Q: The target is an antibiotic biosynthesis monooxygenase from Flavobacteriaceae.

Target sequence: MIARIWHGKTRIEDYETYTEFIKKTAIPDYSKTTGFVKLSFLRNIKDNEAHFTIITYWKNVEVIKNFAGDDFEKAKYYPEDDDFLLEFEEKVEHFEVFA

Starting minibinder: QSFEEELAELVRKYERYAEENLSEEDLEEAINGTVEAMAKADGAGDKRLFALWFAVYEALTDVRAKRAQ

Predicted starting complex, target first:
Amino acid sequence: MIARIWHGKTRIEDYETYTEFIKKTAIPDYSKTTGFVKLSFLRNIKDNEAHFTIITYWKNVEVIKNFAGDDFEKAKYYPEDDDFLLEFEEKVEHFEVFA
Amino acid sequence: QSFEEELAELVRKYERYAEENLSEEDLEEAINGTVEAMAKADGAGDKRLFALWFAVYEALTDVRAKRAQ
């Protein structure tokens, strides 16, 4: 099982709006990919910004390629992210879940 | 009983039932049902119903994750 970790941040005023957007948009997108396992949506306010961490769990890397393409370490973004995100993480980290 | 209390009770009931009774195939079917229910709630603008089905979705995907370990 592989964990894929994405980070992002928004203005504080977008804290709730981005939360609602990402849940409504990302869950169907993940769930349509066979081999998606589970997710954790994490958020906090730090340094006067809203910070988000999304952890997704997948059976293996081949499944992740079906979601994110062959260059699977590249972060995947939605068009609406341009309205919210203060920066765009180019690569996301992947970890083997060993326990 | 408050909405939050009813939600927590529902989540525990779904999680226990799924752990004890659902095959891998039936678990996938139940998870897909929650995704559809969330989409319907969103389309209706029903934020409480969306939150209910999201909590059930999380509980069932936790069961899927435990079985995958």
């Amino acid at each position: 099982m592989i964990a894929r970790i994405w980070h992002g941040k928004t203005r504080i005023e977008d804290y709730e709006t981005y939360t609602e957007f990402i849940k409504k948009t990302a869950i169907p997108d993940y769930s349509k990919t066979t081999g998606f396992v589970k997710l954790s949506f994490l958020r906090n306010i730090k340094d006067n910004e809203a910070h988000f961490t999304i952890i997704t769990y997948w059976k293996n890397v081949e499944v992740i390629k079906n979601f994110a393409g062959d260059d699977f370490e590249k972060a995947k973004y939605y068009p609406e992210d341009d309205d919210f995100l203060l920066e765009f993480e180019e690569k996301v980290e992947h970890f083997e879940v060993f326990a | 009983q408050s909405f939050e209390e009813e939600l927590a009770e529902l989540v525990r009931k779904y999680e226990r039932y799924a752990e004890e009774n659902l095959s891998e195939e039936d678990l996938e079917e139940a998870i897909n049902g929650t995704v559809e229910a969330m989409a319907k709630a969103d389309g209706a603008g029903d934020k409480r119903l969306f939150a209910l089905w999201f909590a059930v979705y999380e509980a069932l995907t936790d069961v899927r994750a435990k079985r995958a370990q």

A: All structures here are predicted, and every binding outcome is computed from them rather than measured.

Q: What does D42Y+R64Y+Q69V do to the binder? D42 forms a salt bridge with target K24, R64 hydrogen-bonds to the backbone of target F36 and V37, and Q69 grazes target M1.

A: Predicted affinity is far lower. The mutant has no reliable placement, perhaps because tyrosines cannot reproduce those polar links.

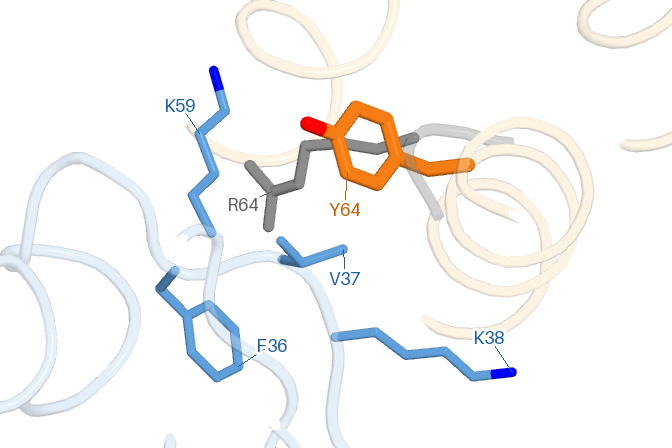
R64Y beside target F36, V37, K38 and K59, with the old side chain gray, the new one orange and target residues blue. In every panel, a dashed line is a polar contact in that particular model; the text goes by what most predictions agree on, which may be fewer bonds.

Q: And F54Y+T61K+R64F+A65W? F54 rests on target K23, I27 and F41, T61 and A65 on target K38, and R64 holds the target backbone.

A: The modelled interface deteriorates sharply, leaving no dependable pose. Phenylalanine cannot donate arginine's hydrogen bonds, and the new lysine may repel target K38.

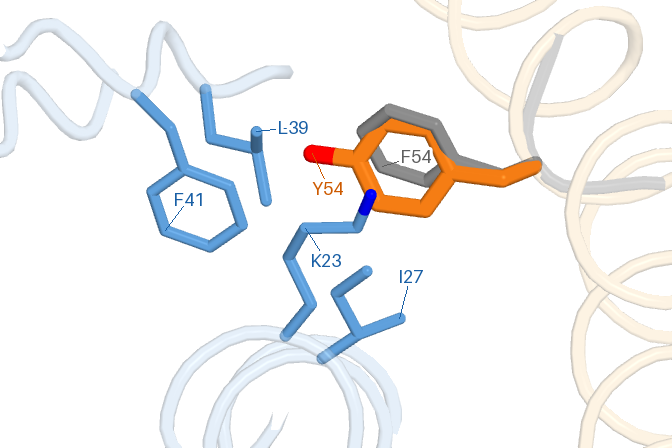
F54Y, laid onto the earlier pose, with target K23, I27, L39 and F41.

Q: What about L22G+D42L+Y57F+R67L? D42 pairs with target K24, while Y57 lies against target I27 and L39 and hydrogen-bonds to S31. Binder L22 and R67 make no lasting contact.

A: It is expected to hurt. L42 and F57 keep the packing but lose the polar bonds. Binder K47, F50 and F54 also let go of target E20, K24 and K23, respectively, suggesting a wider loosening.

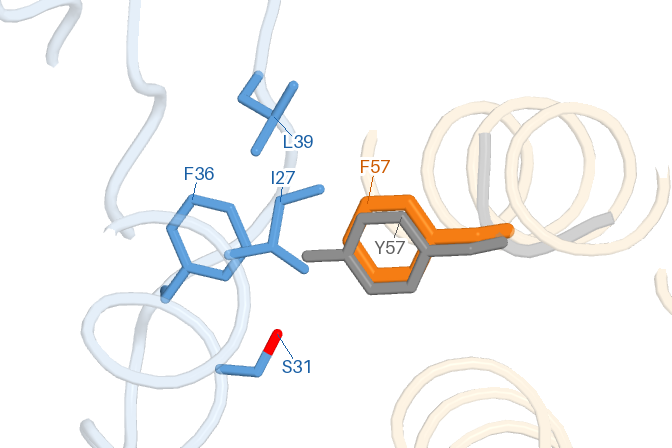
Y57F with target I27, S31, F36 and L39.

Q: In D62W+A65V, both old residues meet target K38, D62 through a salt bridge. What happens?

A: This pair is predicted to impair binding severely. No convincing complex emerges, plausibly because the lysine loses its charge partner and is crowded by larger side chains.

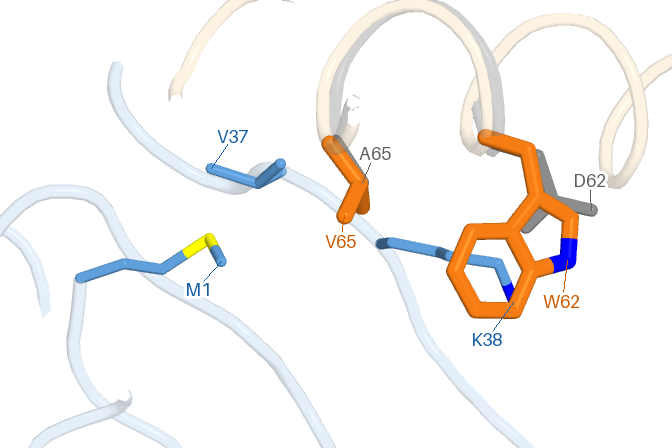
D62W and A65V near target M1, V37 and K38.

Q: How does V35H+R64L fare? V35 only brushes target P28 and S31, while R64 bonds to the target backbone.

A: Predicted affinity is much lower, and the binder's position is uncertain. Leucine's side chain cannot hydrogen-bond, a likely cost, though histidine may contribute.

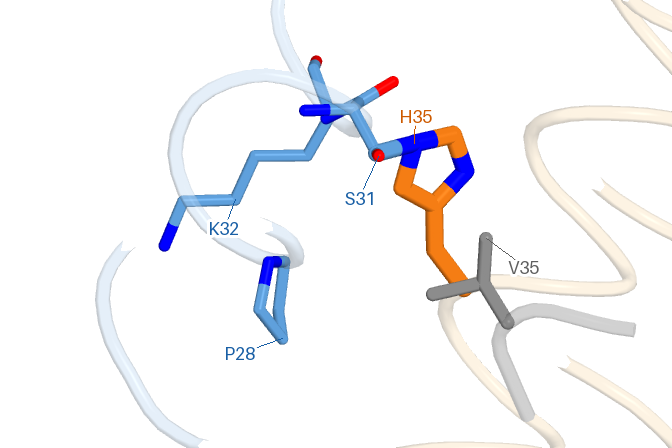
V35H beside target P28, S31 and K32.

Q: K47S+Y57Q changes the partner of target E20 and the ring against target I27, L39 and S31. What is the result?

A: It is expected to hurt badly. The mutant finds no clear pose, probably from losing both a salt bridge and aromatic packing.

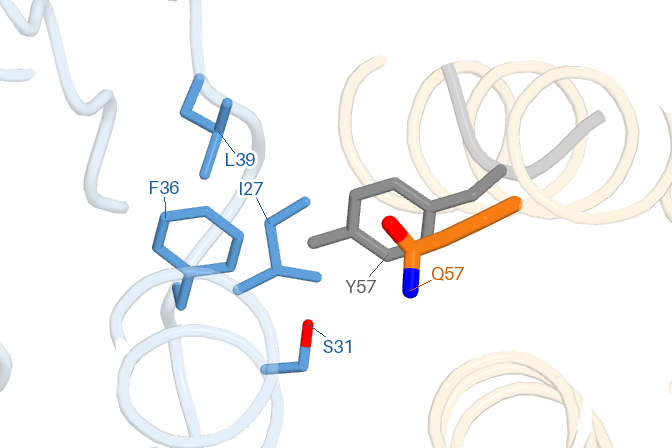
Y57Q with target I27, S31, F36 and L39.

Q: And M38W+Y57E+R64T? M38 and Y57 share target I27, and R64 grips target F36 and V37.

A: The modelled interface deteriorates greatly, with no trustworthy placement. Glutamate would put charge against a hydrophobic patch, and threonine is probably too short to reach the target backbone.

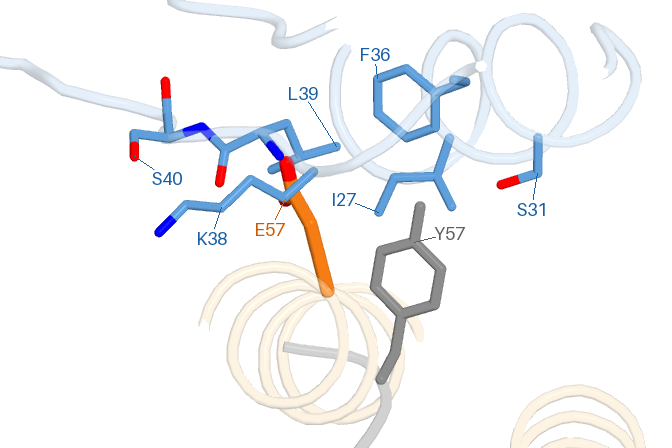
Y57E, overlaid on the earlier pose, near target I27, S31, F36 and L39.

Q: What about A30M+A68L, where neither alanine consistently touches the target?

A: Predicted affinity is higher, and this becomes the working design. L68 now reaches target V37 and K59, while binder M30 stays out of contact. Extra packing at the end of helix 3 is the likely gain, although the substitutions are not separated.

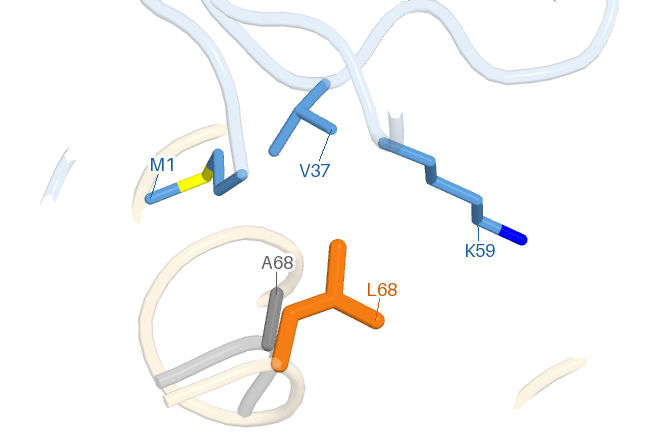
A68L with target M1, V37 and K59.

Q: From there, what does F54W+Y57F+L68I do? F54 touches target K23, I27, L39 and F41; Y57 meets target I27, L39 and S31; L68 covers target V37 and K59.

A: It is predicted to impair binding. All three keep their packing partners, but the hydrogen bond to target S31 disappears and binder M38 leaves target I27. The larger tryptophan may disturb neighbouring side chains.

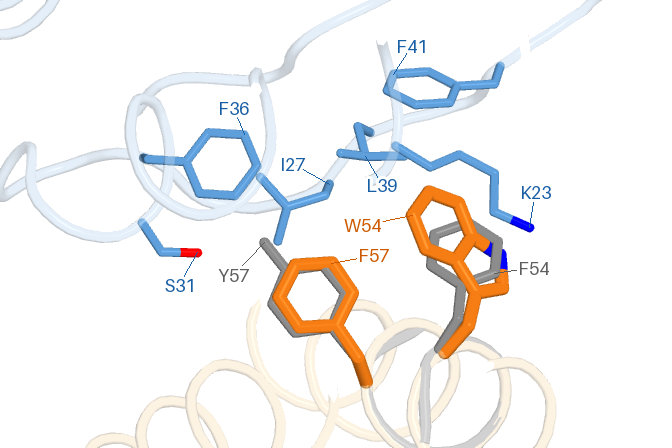
F54W and Y57F among target K23, I27, S31, L39 and F41.

Q: And N32K+M38L+Y57F? N32 has no stable contact, M38 leans on target I27, and Y57 meets target I27, L39 and S31.

A: The modelled interface improves, so all three join the working design. L38 and F57 retain the packing, without the hydrogen bond. Binder V35 settles against target S31, while F54 leaves target L39. The tyrosine hydroxyl appears dispensable here, but no single substitution can take the credit.

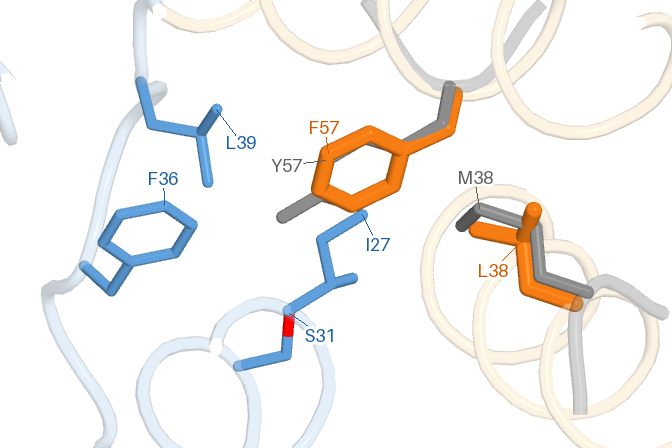
M38L and Y57F beside target I27, S31, F36 and L39.

Q: What follows from D42E+F57Y+R64H+A65E? D42 rests on target K24, F57 on target I27 and L39, and A65 on target K38, while R64 holds the target backbone.

A: Predicted affinity is far lower, with no settled pose. Since earlier designs accommodate Y57, suspicion falls more on the others, including histidine's shorter reach.

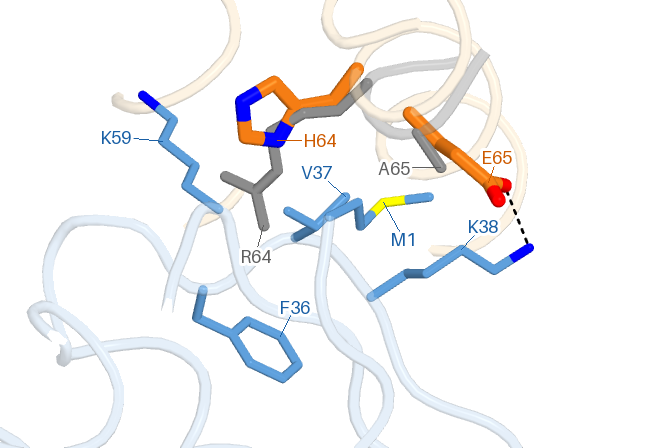
R64H and A65E near target F36, V37 and K38.

Q: L38I+D42L alters residues lying against target I27 and K24, respectively. How does it compare?

A: It is expected to hurt. L42 touches target K23 and K24, and F54 regains target L39, but I38 only skims target I27. Poorer packing there, or lost negative charge near the lysines, could be responsible.

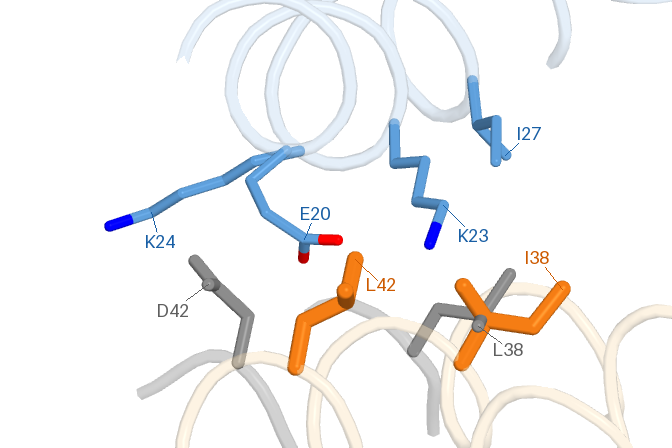
L38I and D42L with target E20, K23, K24 and I27.

Q: What about R64L+A65S? R64 both packs against target V37 and bonds to the backbone there, and A65 touches target K38.

A: The modelled interface deteriorates markedly. L64 still touches target V37, and S65 hydrogen-bonds to target K38. Binder E24 and E28 gain salt bridges to target K59, and V35 reaches target I27. Yet arginine's backbone bonds are gone, and they may matter more than these additions.

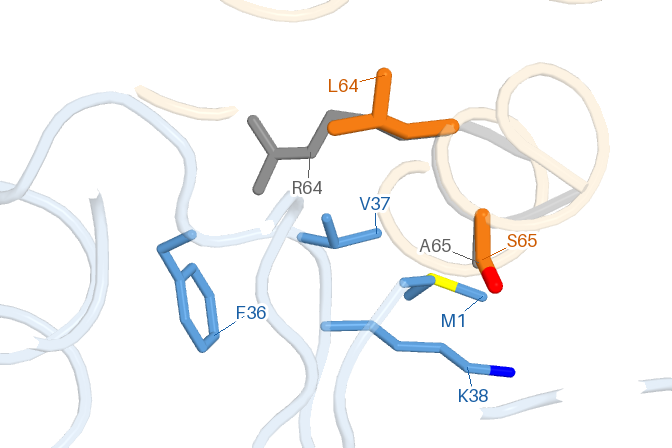
R64L and A65S beside target M1, F36, V37 and K38.

Q: And F50W+F54W? F50 lies along target K23 and K24, and F54 against target I27 and F41.

A: Predicted affinity is lower. W50 trades target K24 for I27, W54 adds target L39, and binder D42 ends up near target E20. Two bulkier rings may shift the fit enough to bring those negative charges together.

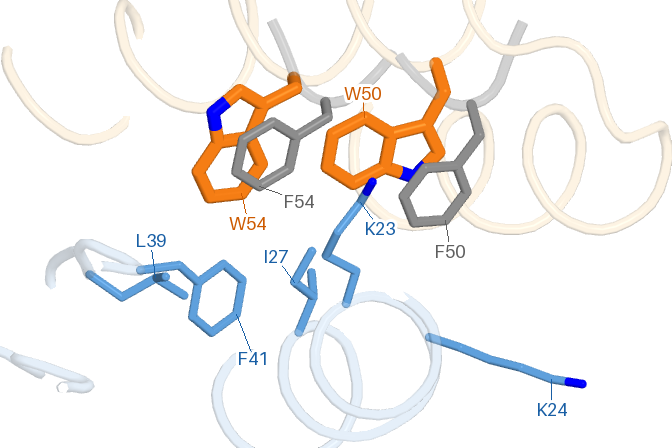
F50W and F54W with target K23, K24, I27, L39 and F41.

Q: How does D42F+K47E+F57W turn out? D42 contacts target K24, K47 pairs with target E20, and F57 covers target I27 and L39.

A: It is predicted to impair binding greatly. F42 keeps target K24 and W57 adds target F36, but E47 has no steady partner. Extra aromatic surface apparently fails to offset the altered charges.

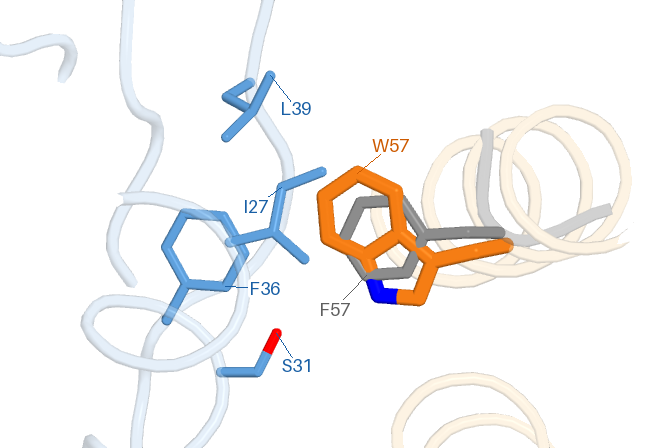
F57W near target I27, S31, F36 and L39.

Q: What does L38M+D42L do, given that L38 sits on target I27 and D42 on target K24?

A: The modelled interface deteriorates. Both contacts persist, but binder K47 loses its salt bridge to target E20. Aspartate at 42 may help organize this charged region.

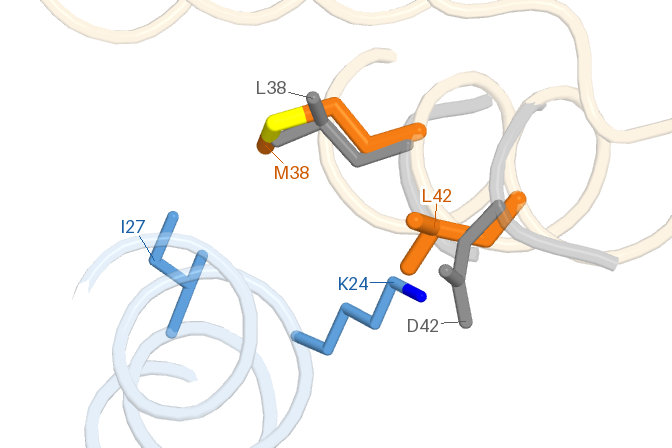
L38M and D42L beside target K24 and I27.

Q: And F50W+A65Q+Q69I? F50 meets target K23 and K24, A65 target K38, and Q69 target M1.

A: This is expected to hurt considerably. W50 shifts from target K24 to I27, and the bridge from K47 to target E20 breaks. Q65 spreads over target M1, V37 and K38, while L68 gains target M1 and I69 loses it. Glutamine may be too large for a snug site.

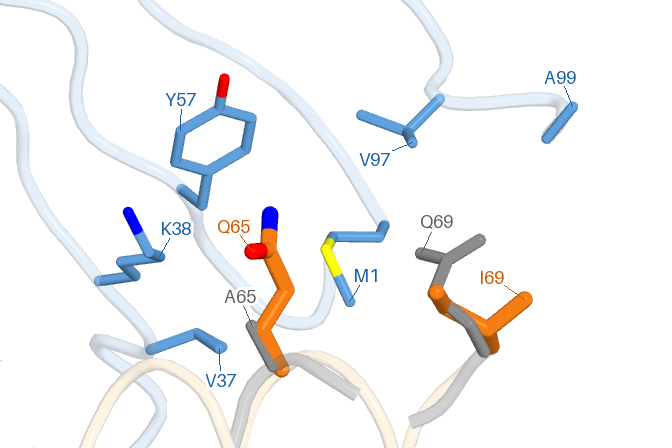
A65Q and Q69I with nearby target residues, including M1, V37 and K38.

Q: What about V35A+F50Y+A65E+L68M? V35 touches target S31, F50 target K23 and K24, A65 target K38, and L68 target V37 and K59.

A: Predicted affinity is much lower. Without a credible pose the cause is unclear, though it fits a preference for alanine at binder position 65.

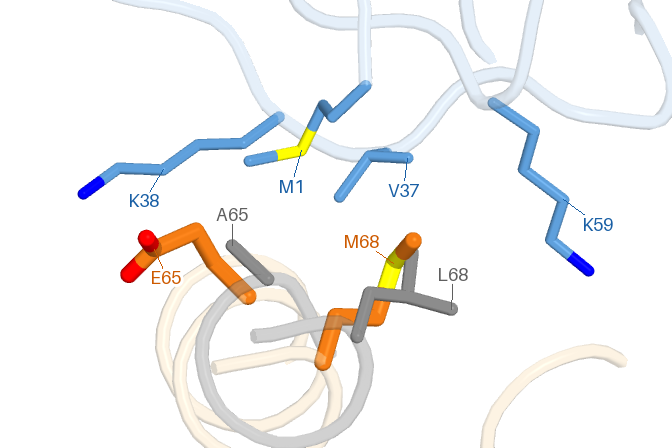
A65E and L68M near target M1, V37, K38 and K59.

Q: How does E24D+A39Q+K47D+F50W fare? E24 and A39 lack regular contacts, K47 pairs with target E20, and F50 lies along target K23 and K24.

A: It is predicted to improve binding and becomes the working design. Q39 reaches target P28, W50 spans target K23, K24 and I27, and D47 forms a salt bridge with target K24 despite sitting near E20. Binder L38 and Q69 lose target I27 and M1, respectively. Since F50W also appears in losing mutants, its value probably depends on its neighbours.

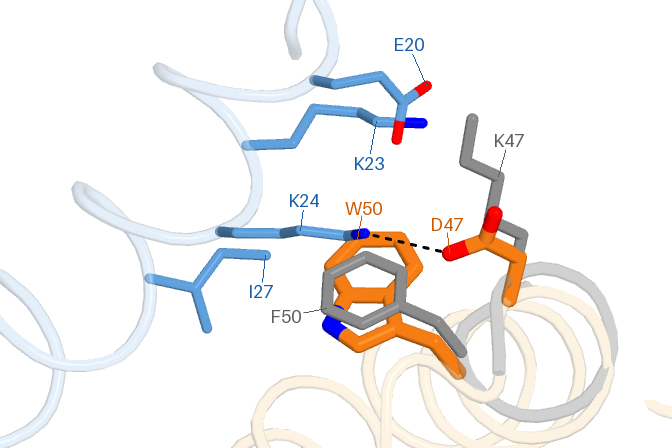
K47D and F50W with target E20, K23, K24 and I27.

Q: Which design is best overall?

A: That one, combining A30M+A68L, N32K+M38L+Y57F and E24D+A39Q+K47D+F50W. Its predicted affinity is far higher than the starting binder's, and its interface is modelled with confidence.

Final sequence: QSFEEELAELVRKYERYAEENLSDEDLEEMIKGTVEALQKADGAGDDRLWALWFAVFEALTDVRAKRLQ

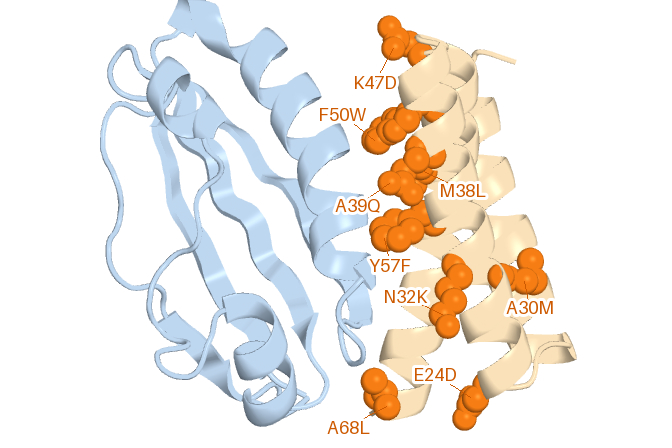
The final complex, with the target pale blue, the binder pale orange and side chains that differ from the start as orange spheres.

Q: What does this target want from a binder?

A: The predictions favor an aromatic cluster on helix 3, with W50, F54 and F57 around target I27 and F54 also against target F41. Beside it, they favor aspartates at 42 and 47 facing target K24, with V35 and Q39 from helix 2 against target P28.

Farther along helix 3, they favor R64 bonding to the backbone of target F36 and V37. Binder T61, acidic D62 and small A65 surround target K38, and L68 supplies hydrophobic packing on target V37 and K59.

The main things to avoid are replacing R64 or A65, or putting glutamine or glutamate at 57, since every such mutant has far lower predicted affinity. Replacing D42 or enlarging F54 also always accompanies a loss. Because the substitutions all come in combinations, each positional preference remains an inference.